The target is a Nudix hydrolase domain-containing protein from Pseudomonadota.

Target sequence: MSVDKACPVVLRRREILEILAFEHPLAGLQLVKGSVEPGEPTDVAAARELFEEAGIQGTAVRALGTWRAPATGHLWAFHECHVAQPLPETWVHHAEDDGGHEFRFFWHPLMSEPGAAWHQLFKDALGFIRLSLATPD

Starting binder sequence: MKNELYFVRWVKDGKTFWAYVLVDENGIIVDIEATDPEALKAKGMNFEDFLKSLGDNYIVTPEEEIEELIDKR

Computed backbone of the complex, before any changes:
Amino acid sequence: MSVDKACPVVLRRREILEILAFEHPLAGLQLVKGSVEPGEPTDVAAARELFEEAGIQGTAVRALGTWRAPATGHLWAFHECHVAQPLPETWVHHAEDDGGHEFRFFWHPLMSEPGAAWHQLFKDALGFIRLSLATPD
Amino acid sequence: MKNELYFVRWVKDGKTFWAYVLVDENGIIVDIEATDPEALKAKGMNFEDFLKSLGDNYIVTPEEEIEELIDKR
């Protein structure tokens, strides 16, 4: 089964568990993800996409499973990624790949239902992540 | 023949608001999710009339472009 997309999951705990997300200026609230290249391990792809889209260096530390996105049929591999440096409450990263867009990063409370401005694809992806993290070993 | 999804971003009183708007073949809003609760009243309106109500400071991303922006990543 070939994986189409890798999704790096960056978590932090303040008073509650939060997940890294971003604002796309033309398409709303999303998670970092990107295409797995031919022959590329999915944990490597997740870390690469995190750098490309968010500008941060992280390491995949735990596989969270695979999920087939209903709308596209694409198979996504999710990887929890650890980032050694402290991260701000928000920042802007200029992502070059798609003609150049300013992605604004923020922290979403993991257990809160995604609201308006989240594309349904990422609402569904968040649902999978929550289920994966809630499942014991 | 088919409903089409639009992303709409607008500015009101210095604040940015967003909506995902589903529009039928006749240009009528059949569903809307929005960060401004007042925009939820647009359900049942003509989509172009809704856009006019936002003034001059809005951006619309049609479904094909949304899909490209997401899938190219």
């Amino acid at each position: 089964m070939s994986v189409d997309k890798a999704c790096p999951v960056v978590l932090r705990r303040r008073e509650i568990l939060e997940i890294l997300a971003f604002e796309h200026p033309l398409a709303g609230l999303q998670l970092v993800k990107g295409s797995v290249e031919p022959g590329e391990p999915t944990d490597v792809a997740a870390a690469r996409e995190l750098f490309e889209e968010a500008g941060i260096q992280g390491t995949a530390v735990r596989a969270l499973g695979t999920w087939r996105a209903p709308a596209t049929g694409h198979l996504w591999a999710f990887h929890e990624c650890h980032v050694a440096q402290p991260l701000p409450e928000t920042w802007v990263h200029h992502a070059e790949d798609d003609g150049g867009h300013e992605f604004r990063f923020f922290w979403h409370p993991l257990m809160s239902e995604p609201g308006a401005a989240w594309h349904q694809l990422f609402k569904d992806a968040l649902g999978f992540i929550r289920l994966s993290l809630a499942t014991p070993d | 023949m088919k409903n089409e999804l639009y992303f709409v971003r607008w500015v009101k009183d210095g604040k940015t608001f967003w909506a995902y708007v589903l529009v039928d073949e006749n240009g009528i809003i059949v569903d809307i999710e929005a960060t401004d609760p007042e925009a939820l009243k647009a359900k049942g309106m003509n989509f172009e009339d809704f856009l006019k109500s936002l003034g001059d400071n809005y951006i619309v991303t049609p479904e094909e472009e949304i899909e490209e922006l997401i899938d190219k990543r």

Every complex described here was modelled, and every binding outcome is a prediction drawn from those models rather than a measurement.

## Variant 1: L69Y and I70E

Both swaps fell in the binder's third helix, where Leu69 packed on target His24 and Leu26, and Ile70 lay against target His119 and Phe122. The pair was predicted to be very harmful relative to the starting design, which remained the incumbent, or best design so far. No reliable binding pose emerged. A charged glutamate beside Phe122 was a plausible cause, although the bulkier tyrosine may have contributed.

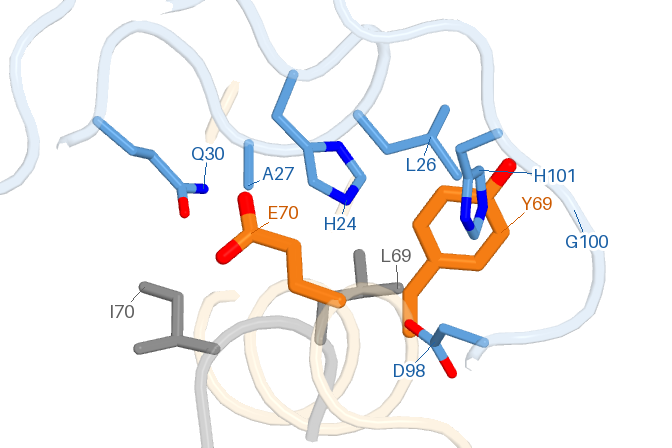
I70E and L69Y laid onto the earlier pose near target His24, Leu26 and His101, with old side chains gray, new ones orange and target residues blue. The close-ups each come from a single predicted structure, whose polar contacts are dashed; a bond that most other predictions lack is treated as absent in the text.

## Variant 2: L69Q and R73W

Leu69 became polar glutamine, and tryptophan replaced the binder's terminal Arg73. That arginine formed a salt bridge with target Glu53, hydrogen-bonded to Gln30 and the Leu31 backbone, and packed on Phe22 and Phe103. The variant ranked far worse, and the model could not place it with confidence. Tryptophan cannot reproduce arginine's charge and spread of hydrogen bonds, while glutamine probably suited Leu26 poorly.

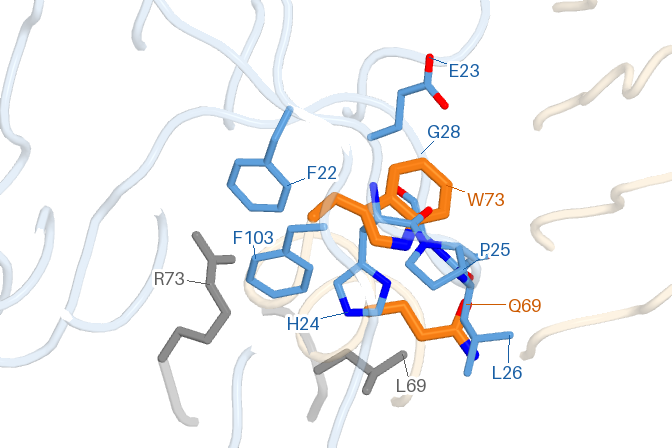
R73W and L69Q laid onto the earlier pose, with target Phe22, His24, Leu26 and Phe103.

## Variant 3: T61W and I70E

Thr61, on the binder's fourth strand, packed on target Leu26 and hydrogen-bonded to its backbone. It became tryptophan, while Ile70 again became glutamate. These swaps were predicted to destabilize the complex severely, leaving no dependable pose. Their shared result with the first variant cast suspicion on Glu70, but replacing a small hydroxyl side chain with a large ring could also have been costly.

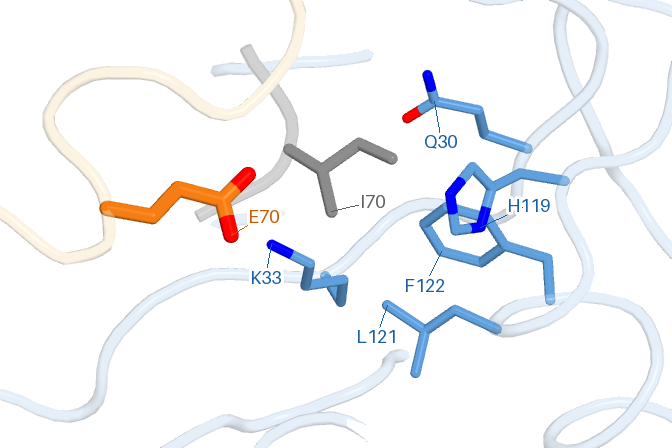
I70E laid onto the earlier pose among target Lys33, His119 and Phe122.

## Variant 4: Y20F and E67D

Tyr20, on the binder's second strand, hydrogen-bonded to the backbone of target Ala27 and packed on Ala117, Trp118 and His119. Glu67, in the third helix, had no consistent target contact. The variant was a better predicted binder and became the incumbent, carrying both swaps forward.

Phe20 gave up the hydrogen bond, kept the ring's packing and added target Gly28, while Asp67 made no lasting contact. This suggested that the site valued the ring more than its hydroxyl, though the swaps were not tested separately.

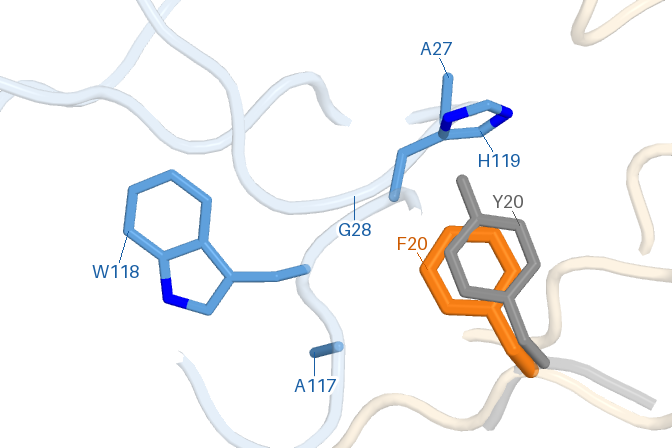
Y20F between target Ala27 and Gly28 and the Ala117 to His119 loop.

## Variant 5: D31S and E33A

Two acids were removed from the binder's third strand. Asp31 had no regular partner on the target, whereas Glu33 packed on target Ala116 and formed a salt bridge with Lys123. The variant ranked worse than the incumbent. Ala33 still reached Ala116, and Ser31 remained unengaged, so losing the charge pair was the likeliest explanation.

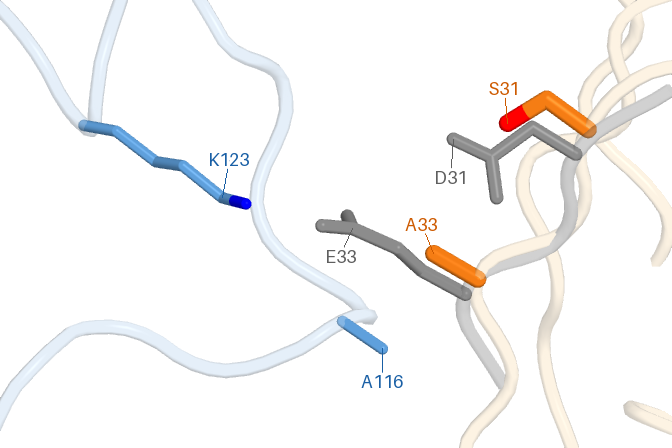
E33A and D31S, shown with target Ala116 and Lys123.

## Variant 6: F20T and A34G

These swaps shrank binder Phe20, which packed on target Gly28 and Ala117 through His119, and Ala34, which grazed Ala116 from the third strand. Together they were predicted to be harmful.

Thr20 and Gly34 only brushed Ala116. Binder Arg9 and Trp18 found target Glu23, but Phe7 lost Leu26 and Leu69 lost His24. Threonine was probably too small to fill the ring's space, and glycine may have loosened the strand.

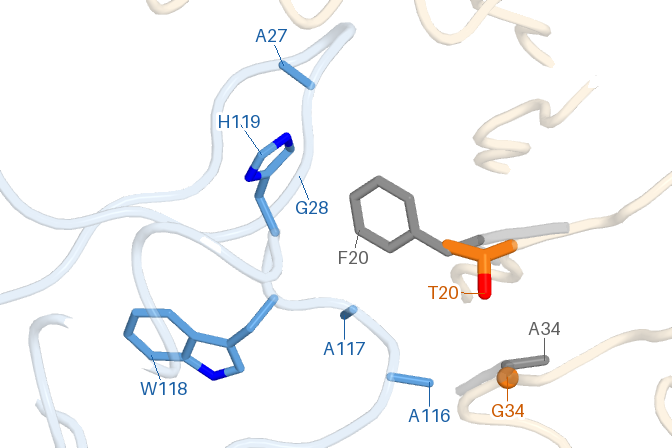
F20T and A34G beside target Gly28 and Ala116 through His119.

## Variant 7: F20Y and R73W

Binder Phe20 reverted to tyrosine, and Arg73, the partner of target Glu53, became tryptophan. The result was a poorer predicted binder than the incumbent.

Tyr20 recovered its hydrogen bond to the target's Ala27 backbone. Trp73 rested on target Thr72, having abandoned the arginine's entire network, and binder Leu69 and Ile70 picked up contacts with Gln30. The vacated arginine site seemed the larger loss, although the reversion may also have counted.

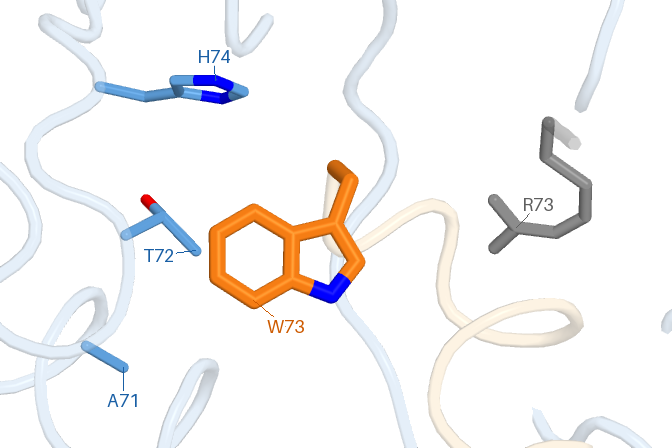
R73W near target Ala71, Thr72 and His74, with the old binder laid onto the new pose.

## Variant 8: T35E and R73W

Thr35, in a binder loop at the edge of target Ala116 and Ala117, became glutamate, and tryptophan again displaced Arg73 from Glu53. The combination was predicted to be highly destabilizing, and its placement on the target was uncertain. Since Trp73 had allowed a pose in the previous variant, an acid facing the alanines may have compounded the loss of arginine.

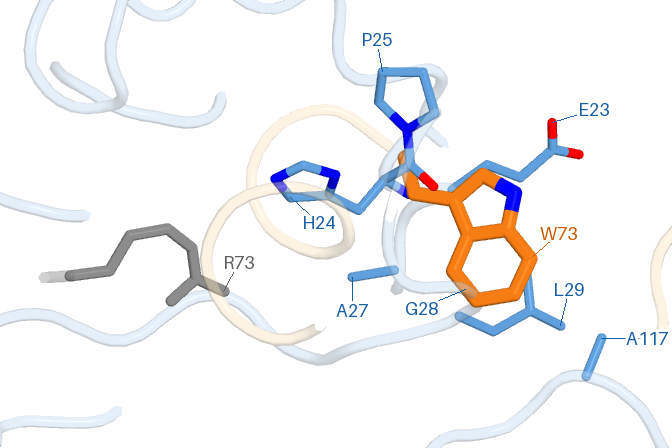
R73W laid onto the earlier pose near target Glu23, His24, Pro25 and Leu29.

## Variant 9: A34F and I66W

Large aromatics replaced two lightly engaged binder residues: Ala34, near target Ala116, and Ile66, which skimmed Leu26, Ala27 and His119 from the third helix. The variant ranked far below the incumbent and had no credible pose. Light contact need not mean spare room, and either ring may have crowded the interface or the binder's own fold.

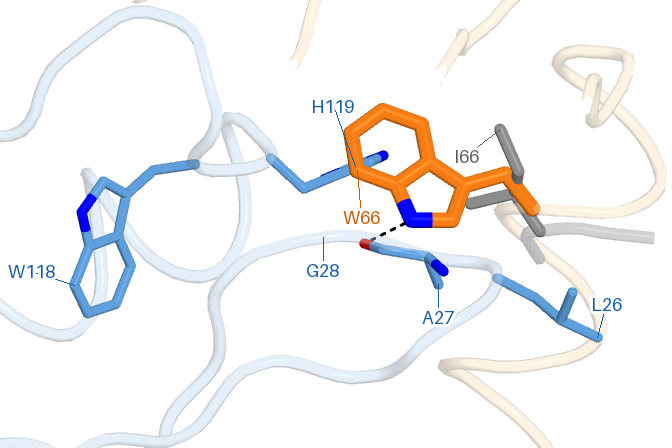
I66W with target Leu26, Ala27, Trp118 and His119.

## Variant 10: E33K and L69N

One swap reversed the charge of binder Glu33, which paired with target Lys123. The other put asparagine in place of Leu69, against target His24 and Leu26. The variant was a much poorer predicted binder.

Lys33 of the binder now sat close to the equally positive Lys123, and Asn69 kept His24 but lost Leu26. Binder Phe20 also slipped off Ala117. Charge repulsion and reduced nonpolar packing probably both mattered.

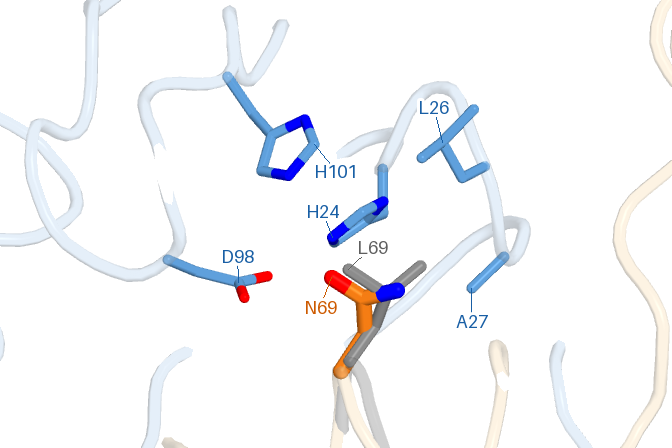
L69N beside target His24, Leu26 and His101.

## Variant 11: P62S and I66L

Pro62, on the binder's fourth strand, had no persistent target contact, and Ile66 only skimmed target Leu26, Ala27 and His119. The pair was predicted to stabilize the complex, and both swaps joined the new incumbent.

Leu66 packed properly on Ala27 and His119, while Ser62 remained unengaged. Binder Trp18 gained Leu26 and a hydrogen bond to Glu23, Phe7 traded Leu26 for Ala117, and Arg9 largely let go of Pro25. Leucine branches farther from the backbone than isoleucine, which may have suited both the helix and the target surface. Serine could have helped indirectly.

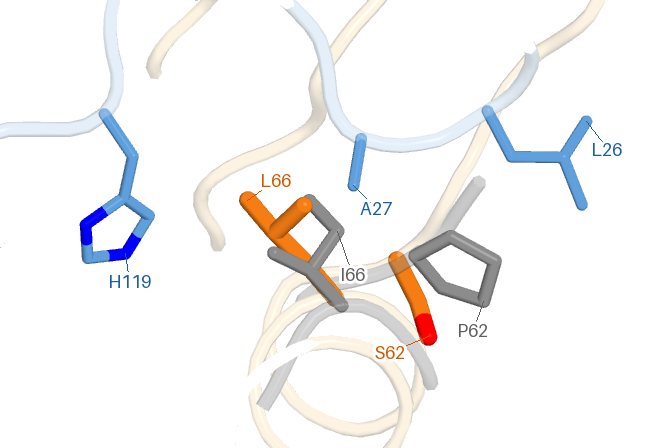
I66L and P62S, shown with target Leu26, Ala27 and His119.

## Variant 12: T35Q and R73T

Binder Thr35, by now packed on target Ala116 and Ala117, became glutamine. Arg73, still paired with Glu53 and also touching Asp98, became threonine. These swaps were predicted to be harmful.

Gln35 made only faint contact with the alanines. Thr73 retained hydrogen bonds to target Gln30 and Lys33 and packing on Phe103, but lost Glu53 and Phe22. A new salt bridge from binder Asp71 to target Lys5 did not make up the difference, suggesting that arginine's reach and charge mattered.

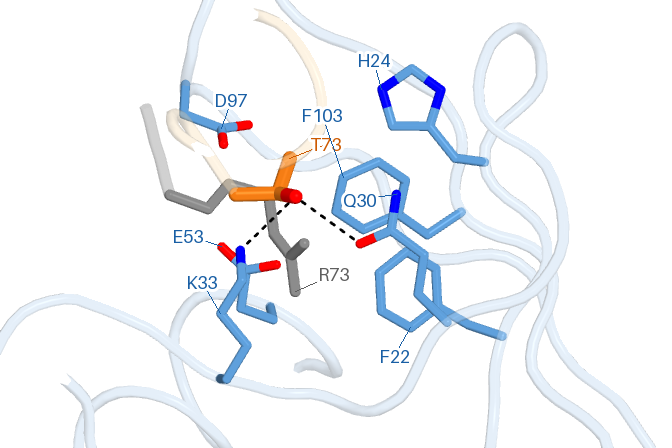
R73T among target Phe22, Gln30, Lys33, Glu53 and Phe103.

## Variant 13: L66Q and I70Q

Glutamine replaced two nonpolar residues of the binder's third helix: Leu66, against target Ala27 and His119, and Ile70, against His119 and Phe122. The variant ranked far worse, with no trustworthy pose. Both amides were neutral, so added polarity alone appeared enough to disrupt this helix face.

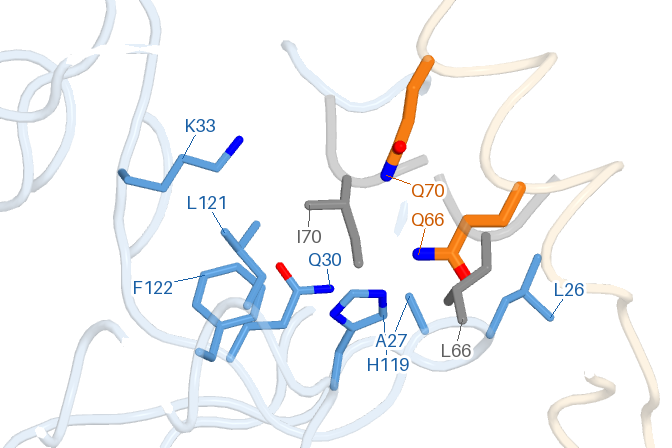
I70Q and L66Q laid onto the earlier pose near target Ala27, His119 and Phe122.

## Variant 14: R9H and L69Y

Arg9, on the binder's first strand, only brushed target Pro25, while Leu69 packed on His24, Leu26 and Ala27. The variant was a poorer predicted binder.

His9 packed on Leu26, and Tyr69 kept leucine's partners while adding target His101. However, binder Trp18 lost Glu23 and Leu26, and Phe7 lost Ala117. The local gains may have come at the expense of the strands' fit. That tyrosine could be accommodated here also pointed toward Glu70 as the first variant's main problem.

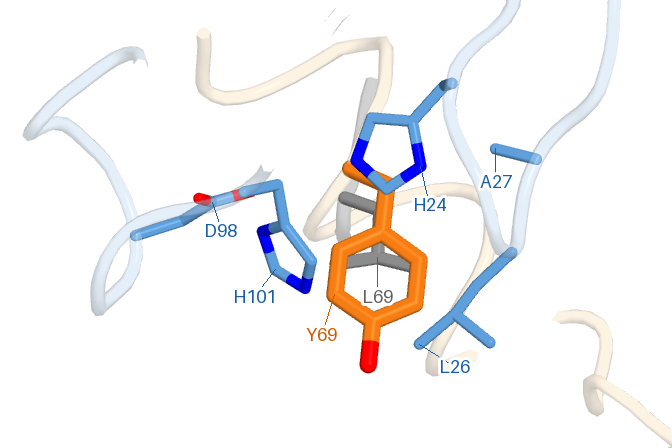
L69Y with target His24, Leu26, Ala27 and His101.

## Variant 15: E33I and L69D

Binder Glu33, now only loosely touching target Ala116 and Lys123, became isoleucine. Aspartate replaced Leu69 against His24, Leu26 and Ala27. The swaps were predicted to be severely harmful, and no convincing pose was found. A short acid on that largely nonpolar patch was the likelier culprit, in keeping with the glutamine and asparagine variants at this position.

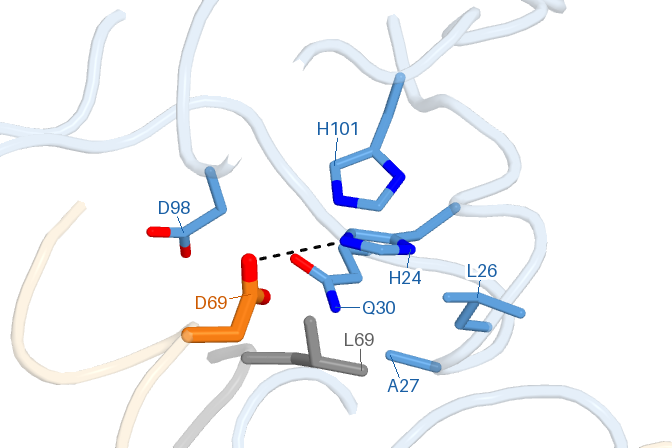
L69D laid out beside target His24, Leu26, Ala27 and Asp98.

## Variant 16: L66R and D67S

Binder Leu66 packed on target Ala27 and His119, and its neighbor Asp67 just grazed His119. This pair was predicted to destabilize the complex greatly.

Arg66 kept both packing partners and added a hydrogen bond to the Ala27 backbone, while Ser67 stayed peripheral. Binder Phe20 lost His119, and Leu69 lost Ala27. Arginine's length and charge may have disturbed these neighbors, but the contacts did not fully explain so large a drop.

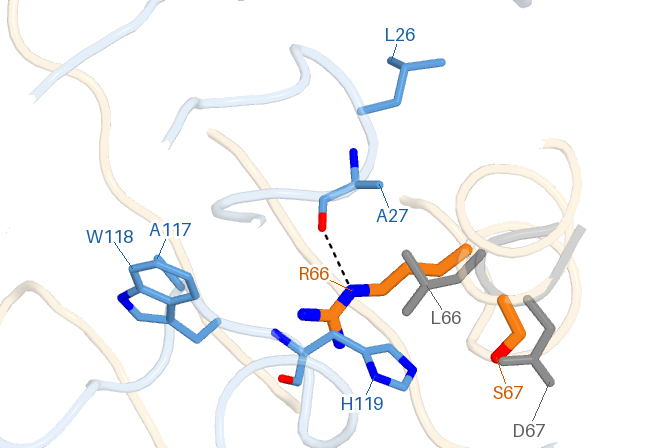
L66R and D67S near target Leu26, Ala27 and His119.

## The final design and what the target wants

The best design was variant 11, which combined Y20F, P62S, I66L and E67D. It ranked far better than the start, and its interface was predicted with confidence.

Final binder sequence: MKNELYFVRWVKDGKTFWAFVLVDENGIIVDIEATDPEALKAKGMNFEDFLKSLGDNYIVTSEEELDELIDKR

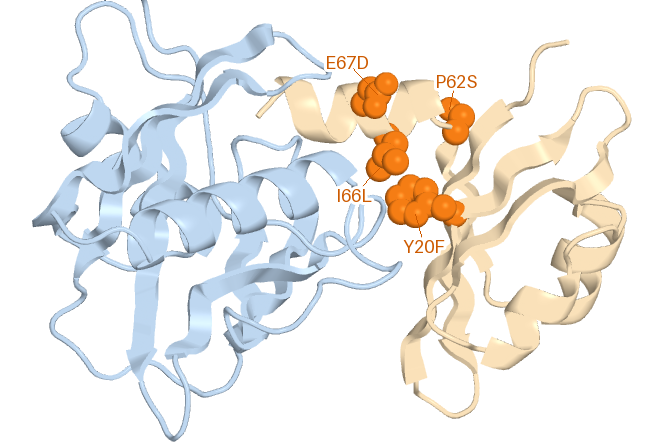
The whole final complex, with the target pale blue, the binder pale orange and side chains that differ from the start as orange spheres.

The predictions favored a nonpolar helix face across the target's His24 to Ala27 stretch and its His119 and Phe122 patch, supplied by binder Leu66, Leu69 and Ile70. Beside it, they favored an aromatic ring at position 20, with phenylalanine in the best design. Binder Phe7, Trp18 and Ile59 added packing but were never varied. Thr61 bonded to the target's Leu26 backbone, and compact Thr35 rested on Ala116 and Ala117.

At the binder's end, the models favored Arg73, long and positive enough to pair with target Glu53 while bonding to Gln30 and packing on Phe22 and Phe103. They also favored keeping binder Glu33 near target Lys123, although that salt bridge was absent from the final model.

The predictions argued against polar or charged side chains at binder positions 66, 69 and 70, bulky rings at 34, 61, 66 and 73, and a positive charge at 33. Because every swap came paired with another, these preferences were firmest where several variants agreed, on the helix face and at Arg73.